How can a small helical protein grip a surface where charged and greasy groups lie side by side? The target, a DNA-binding protein from Thermoproteota, offers arginines and acidic residues beside tyrosine rings and an isoleucine. A binder has to cover the nonpolar parts without stranding the charges. All the structures and binding effects here come from computation, not measurement.

Target: MPEYEFLRKNADSFYRNAKQLLEQGEYNLAAFNLEQAMQLMLKYLLASRLGEFPRTHSLRRLFREIKDLCPRLWEFYEDNASVVGNVESAYIASRYYPVDFQEVEVREMLSAYEEFLEVLRGCLGNP

Starting binder: SISLEEKIETERYLEELRRLAREGDAKAFFKVLKELKKRFPKGSKEVVFEIAEARDALLEALQ

Folding the sequences together gives this model.
């Protein structure tokens, strides 16, 4: 789906930014970038499979929309719901009220995002 | 295993999170959420999903 490739490219940029920000000790910004990366990748999968994506910023709702399209991503969400919840909180914190994230929390988010990418690649390869 | 006292207190926190979400009070919401996680770090999957639903409601109220 070439017309949606910008979502994937932007998500990859947020992911690279998050890794750099984490190494700089900018934990709140790193968490925000990981949330953006995950949100855009979920929208990319939905757009690739359905030709459109929801306008929500809720990761929970995006994972729900994907459940029937990619059961393995729903399983990932169920198994990692707490850390994904922390990722989702980073979006709210960046917009409305600062929440301080610790290094260990952001490293857990980064690890979860990398597992998420592996699962998502499997779904993209299975039309 | 989770005690009855822990279940009752967790339900009180969840009710407060839902109320604060409806009010759009992000500061109080995250304060209460931090306290809940500190007191009861071994929350069930069901509790995690209830928190996620409340967080969605907070986001909706803020927008």
């Amino acid at each position: 789906m070439p017309e949606y490739e910008f979502l994937r490219k932007n998500a990859d940029s947020f992911y690279r930014n998050a890794k750099q920000l984490l190494e700089q000790g900018e934990y709140n910004l790193a968490a925000f970038n990981l949330e953006q990366a995950m949100q855009l990748m979920l929208k990319y999968l939905l757009a690739s499979r359905l030709g459109e994506f929801p306008r929500t910023h809720s990761l929970r709702r995006l994972f729900r929309e994907i459940k029937d399209l990619c059961p393995r991503l729903w399983e990932f969400y169920e198994d990692n719901a707490s850390v994904v919840g922390n990722v989702e909180s980073a979006y709210i914190a960046s917009r409305y009220y600062p929440v301080d994230f610790q290094e260990v929390e952001v490293r857990e988010m980064l690890s979860a995002y990398e597992e998420f990418l592996e699962v998502l690649r499997g779904c993209l390869g299975n039309p | 295993s989770i005690s009855l006292e822990e279940k009752i207190e967790t339900e009180r926190y969840l009710e407060e999170l839902r109320r604060l979400a409806r009010e759009g009070d992000a500061k109080a919401f995250f304060k209460v959420l931090k306290e809940l996680k500190k007191r009861f770090p071994k929350g069930s999957k069901e509790v995690v999903f209830e928190i996620a639903e409340a967080r969605d409601a907070l986001l909706e109220a803020l927008q």

The binder meets the target mainly through its second and third helices. Each mutant is made from, and compared with, the best design so far, called the parent.

## Mutant 1

How is predicted binding affected by F49M, R55A and L62V? Very negatively. In the parent, F49 lies against the target's Y77, E78 and A81, L62 rests on its Y96, and R55 forms a salt bridge with its E88 and a hydrogen bond with its S89. The mutant cannot be placed reliably on the target, and the three changes cannot be judged separately.

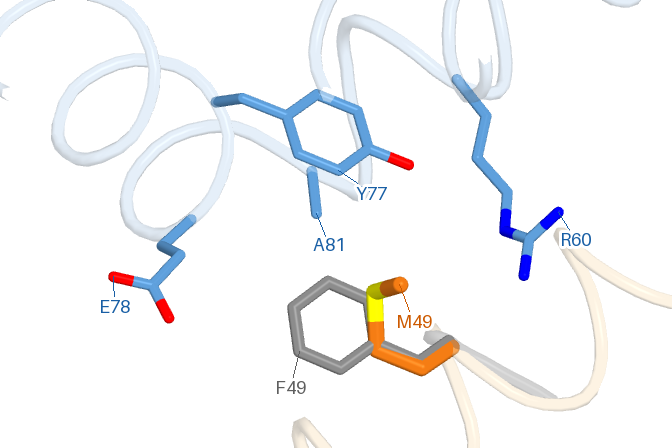
F49M, laid onto the parent's pose near target R60, Y77, E78 and A81, with the old side chain gray, the new one orange and target residues blue. Here and below, any dashes link polar atoms that lie close in one sampled model; the description keeps to bonds found in a majority of the models.

## Mutant 2

If F49L and L62Y went into the binder, would the modelled complex be more or less stable? Much less stable. No dependable binding arrangement emerges. Leucine offers the target's Y77 and A81 less surface than phenylalanine, while tyrosine brings a bulky ring to its Y96, but either change could be responsible.

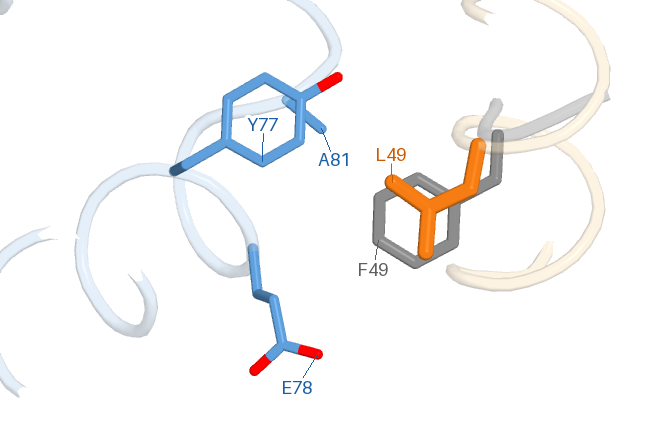
F49L beside target Y77, E78 and A81.

## Mutant 3

True or false: V48A and A54I would cost the binder some of its predicted binding. False; it gains binding. Alanine still reaches the target's A81, and binder K45 gains a contact with its E78. Position 54 makes no lasting target contact before or after. A smaller residue at 48 may let the helices settle together, though A54I could contribute indirectly. This mutant becomes the parent.

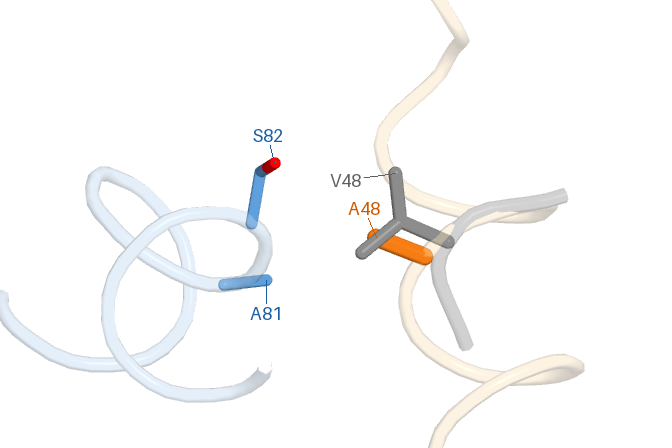
V48A beside target A81 and S82.

## Mutant 4

What do A52G and L59M do to predicted binding? They weaken it. A52 rests against the target's R60, which glycine only grazes, and binder K45 loses its contact with target E78. Methionine at 59 covers the target's Y91 and I92 as leucine does. The lost contacts may matter, but neither change is isolated.

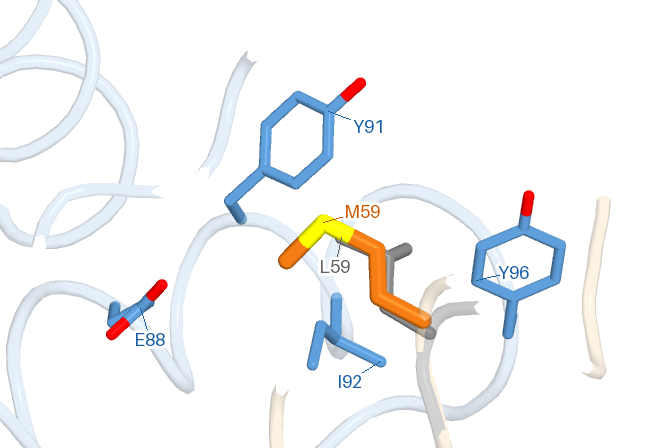
L59M near target E88, Y91, I92 and Y96.

## Mutant 5

With L20A, F49L and A52G, would the modelled complex be more or less stable? More stable. L49 keeps phenylalanine's contacts with the target's Y77, E78 and A81, G52 skims its R60 and Y77, and position 20 stays off the interface. Binder K45 and E53 gain salt bridges to target D79 and R60, and A48 reaches target S82, although L59 leaves target I92.

Smaller side chains may seat the third helix better. F49L and A52G each appeared in a losing mutant, so context evidently matters. All three changes pass into the new parent.

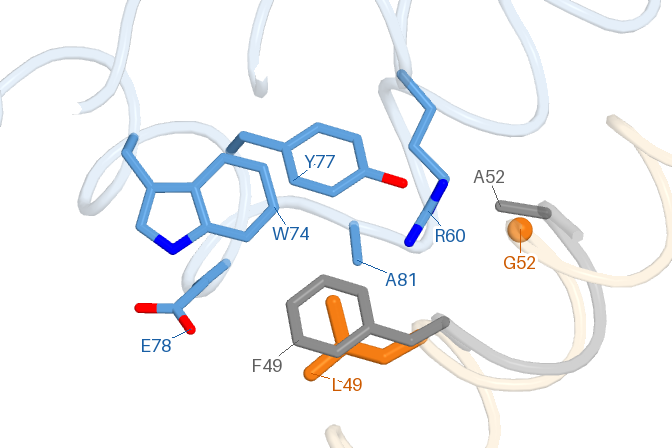
F49L and A52G near target R60, W74, Y77, E78 and A81.

## Mutant 6

True or false: R22K and L59M would reduce predicted binding. False; binding is retained at about the same level. Position 22 is away from the interface. Methionine keeps leucine's contacts with the target's H57, S58 and Y91 and adds E88 and I92, yet the wider reach brings no clear benefit. The parent stays.

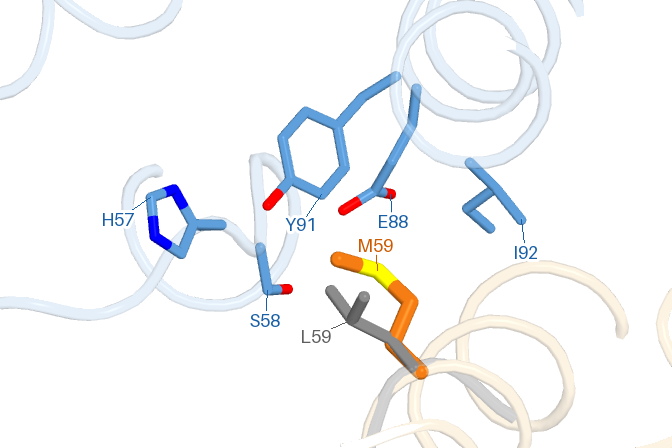
L59M among target H57, S58, E88, Y91 and I92.

## Mutant 7

How is predicted binding affected by E53R and L62M? Negatively. E53R replaces a salt bridge to the target's R60 with two positive charges close together, a plausible penalty. M62 still meets the target's Y96, but binder L58 loses its contact with target I92, so the charge reversal may not be the only cause.

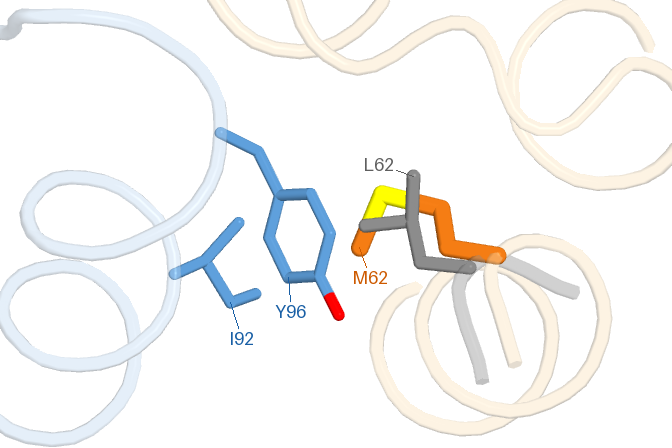
L62M beside target I92 and Y96.

## Mutant 8

If K37A and L62M went into the binder, would the modelled complex be more or less stable? Less stable. Alanine cannot replace the hydrogen bond from K37 to the target's N86. M62 again stays on target Y96 while binder L58 leaves target I92. That repetition casts suspicion on L62M, although the missing hydrogen bond could also count.

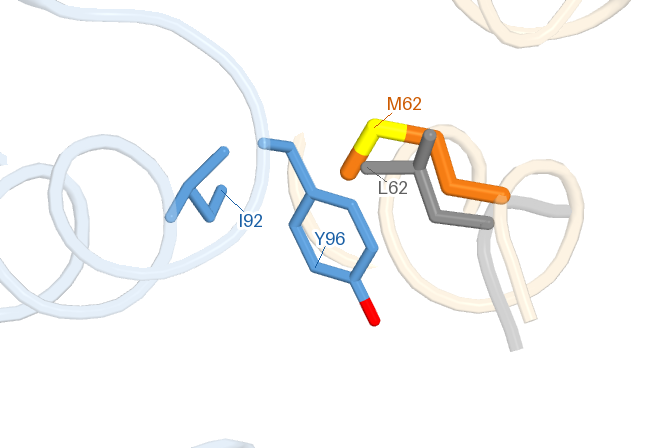
L62M next to target I92 and Y96.

## Mutant 9

True or false: A26D and K45F would cost the binder some predicted binding. True, and much is lost. The binder adopts a different pose. K45 had paired with the target's D79 and touched its E78, whereas F45 sits against its N86, S89, V99, F101 and E105. Position 26 loses its light contact with target Y96 and Y97. The new contacts apparently do not make up for the old arrangement.

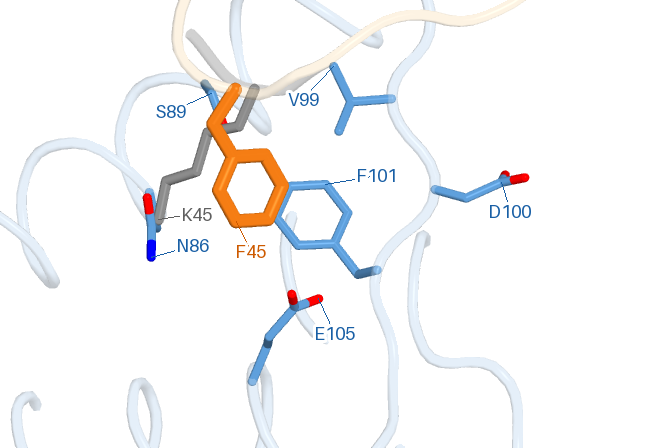
K45F, with the parent laid onto the new pose, near target N86, S89, V99, D100, F101 and E105.

## Mutant 10

How does predicted binding respond to K45Q, R55Q and L59E? It falls sharply. Q45 hydrogen-bonds to the backbone of target E78 but gives up the salt bridge to D79. Q55 keeps the hydrogen bond to target S89 and adds one to the G85 backbone, yet loses contact with E88. E59 puts a negative charge near that same E88. Removing a positive charge and adding a negative one beside an acidic residue is probably costly.

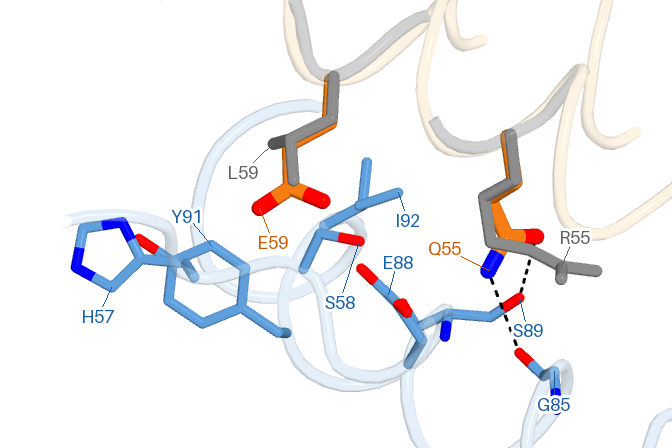
R55Q and L59E among target H57, S58, G85, E88, S89, Y91 and I92.

## Mutant 11

Would F30Y, K45N and E60Q make the modelled complex more or less stable? About equally stable. Y30 keeps the ring's contacts with the target's S89, I92, Y97 and V99 and adds a hydrogen bond to S89. N45 and Q60 give up salt bridges to target D79 and R61, though N45 bonds to the E78 backbone, and binder L58 leaves target I92. Gains and losses may cancel, or these contacts may matter little. The parent stays.

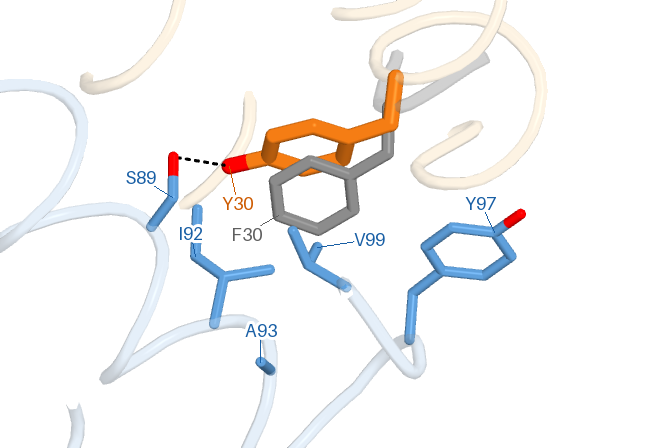
F30Y among target S89, I92, A93, Y97 and V99.

## Mutant 12

True or false: F30G, E53Y and Q63M would reduce predicted binding. True, and by a lot. Glycine vacates the patch that F30 covers, only brushing the target's Y97. Y53 touches target R60 without a salt bridge, and position 63 stays marginal. Binder R55 also loses its hydrogen bond to target S89. Losing the ring is a likely contributor, since it removes nonpolar contact with target I92 and V99.

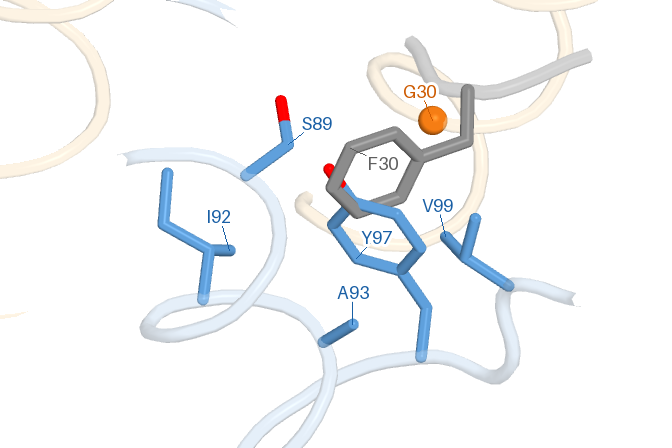
F30G near target S89, I92, A93, Y97 and V99.

## Mutant 13

How is predicted binding affected by E53Q, R55A and L62Y? Very negatively. No trustworthy placement is found. E53Q removes the charge that pairs with the target's R60, and R55A removes the long side chain lying across its G85, E88 and I92. L62Y enlarges the residue facing its Y96. Both R55A and L62Y have appeared in earlier heavy losses, so the blame remains undivided.

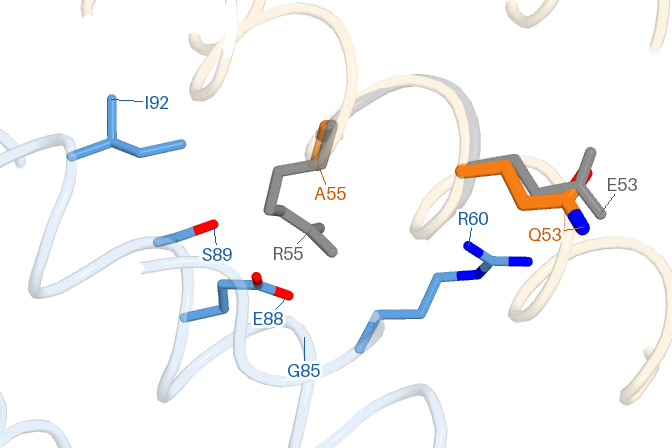
R55A and E53Q, laid onto the parent's pose, near target R60, G85, E88, S89 and I92.

## Mutant 14

If R55E, L62D and Q63N went into the binder, would the modelled complex be more or less stable? Far less stable. The binder's position becomes uncertain. Judging from the parent, E55 would face the target's negative E88, and D62 would replace a nonpolar contact on its Y96 with a charge. Q63 only skirts the target, so its change seems the least likely cause.

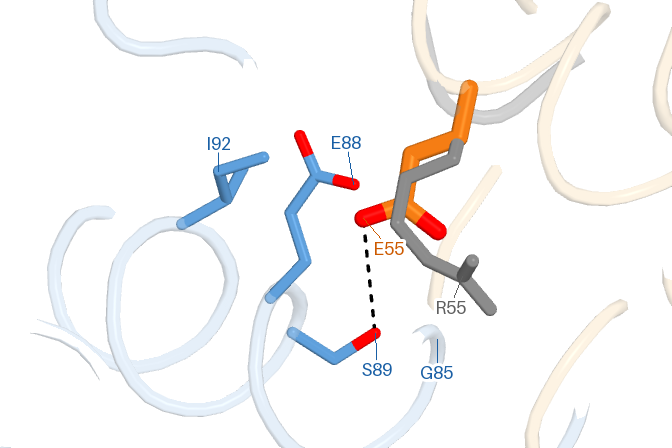
R55E near target G85, E88, S89 and I92.

## Mutant 15

True or false: A26D, R55H and E60R would cost the binder predicted binding. True; the loss is large. Again no reliable arrangement appears. Histidine lacks arginine's reach and steady positive charge near the target's E88. E60R turns the partner of target R61 into a like charge, and A26D puts an acid near its Y96 and Y97. Any of these could contribute.

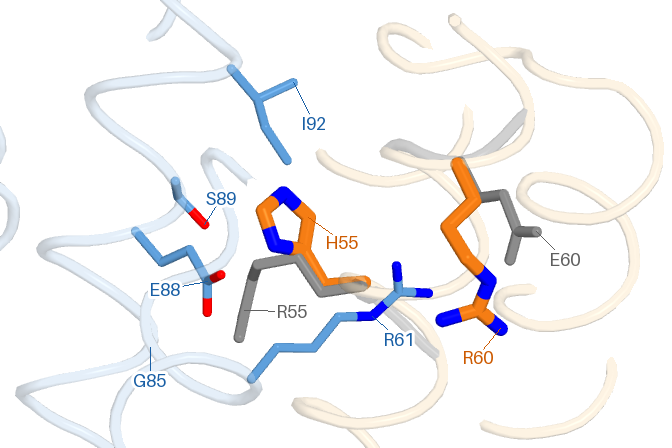
R55H and E60R, laid onto the parent's pose, near target R61, G85, E88, S89 and I92.

## Mutant 16

What happens to predicted binding with L49M and R55A? It drops steeply. The binder shifts, carrying position 49 from the target's Y77, E78 and A81 to its E88 and S89, while A55 ends up on its Y96. Every mutant that replaces R55 has fared much worse, suggesting that this arginine holds the helix in register, although it is never changed alone.

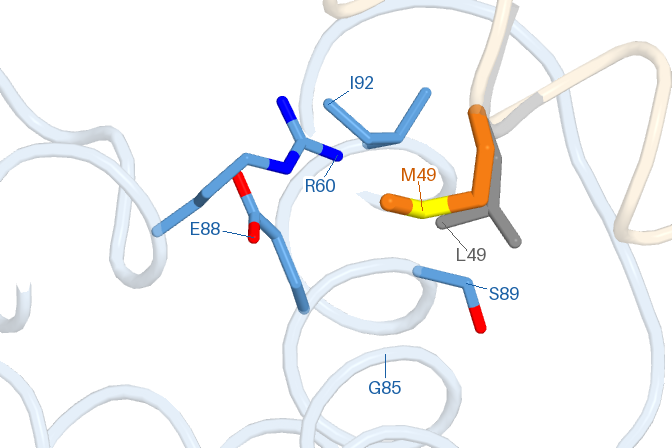
L49M, with the parent laid onto the new pose, near target R60, G85, E88, S89 and I92.

## Mutant 17

With G52A, L59M and E60D, would the modelled complex be more or less stable? About equally stable. A52 skims the target's R60 and Y77 just as glycine does, M59 stays on its H57 and Y91 while reaching E88 and I92, and D60 keeps the salt bridge to its R61. These conservative changes largely preserve each residue's chemistry, and glycine at 52 appears dispensable. The parent stays.

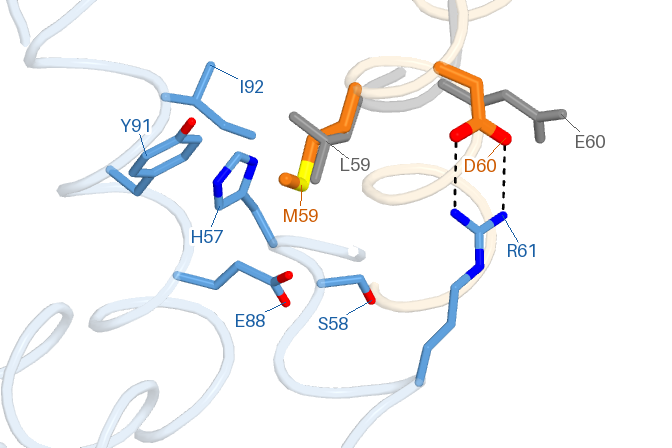
L59M and E60D among target H57, S58, R61, E88, Y91 and I92.

## Mutant 18

True or false: A26E, K37H and A48V would reduce predicted binding. True, and heavily. E26 lies against the target's Y96 and Y97, and H37 loses the hydrogen bond to its N86. V48 still meets target A81 and S82, but neighbouring binder L49 comes away from target E78 and A81. Valine may prop the helix off the surface, though the other changes could share the cost.

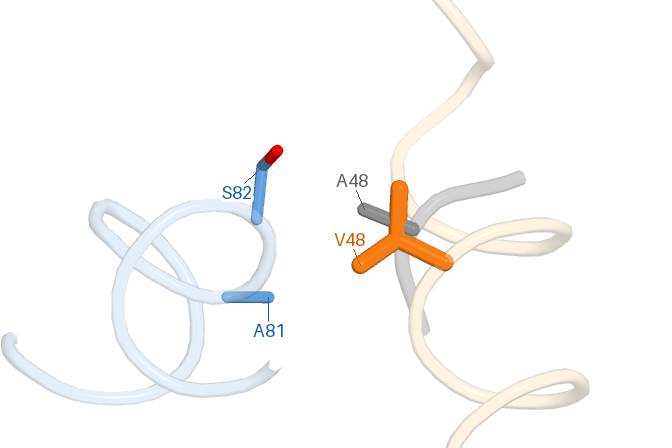
A48V beside target A81 and S82.

## Mutant 19

How is predicted binding affected by A26K and A48L? Very negatively. K26 gains hydrogen bonds to the backbone of target I92 and R95, and L48 keeps its contacts with target A81 and S82. However, binder L49 leaves target A81 and binder L62 leaves target Y96. Larger side chains at 26 and 48 may be wedging the partners apart.

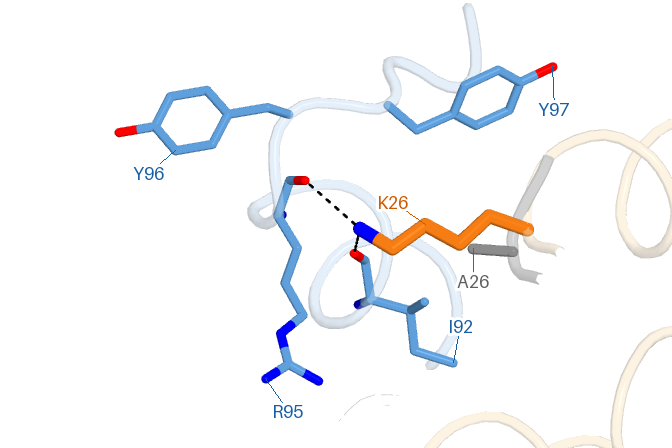
A26K near target I92, R95, Y96 and Y97.

## What the target asks of a binder

The best design is mutant 5, which carries L20A, V48A, F49L, A52G and A54I. It is predicted to bind far better than the starting binder, with a confidently modelled interface.

Final binder: SISLEEKIETERYLEELRRAAREGDAKAFFKVLKELKKRFPKGSKEVALEIGEIRDALLEALQ

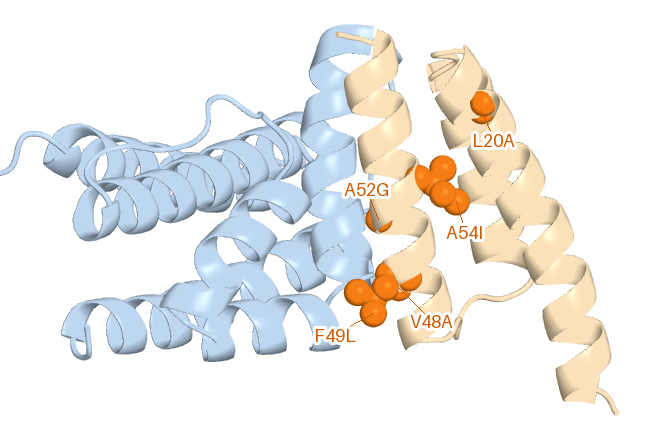
The final complex, with the target pale blue, the binder pale orange and the side chains that differ from the start as orange spheres.

Because changes always came in groups, the preferences at individual positions are inferences. The predictions favor arginine at binder position 55, spanning the target's G85, E88 and I92 and hydrogen-bonding to its S89. They favor an aromatic ring at 30 over target I92, Y97 and V99, and leucine at 62 against target Y96. Leucine also suits 49, beside target Y77 and A81, and 58, on target I92, while 59 accepts leucine or methionine against target Y91.

Around these, the favored design sets acidic residues at 53, 56 and 60 opposite the target's R60 and R61, with K37 bonding to its N86 and K45 pairing with its D79. D56 is never varied, and the salt bridges at 45 and 60 appear negotiable. Small residues suit the close approaches: alanine at 26 and 48, and glycine or alanine at 52.

The predictions argue against replacing R55, removing the ring at 30, crowding 48 or putting long or charged side chains at 26. They also disfavor acids facing the target's E88 and positive charges facing its R60 and R61.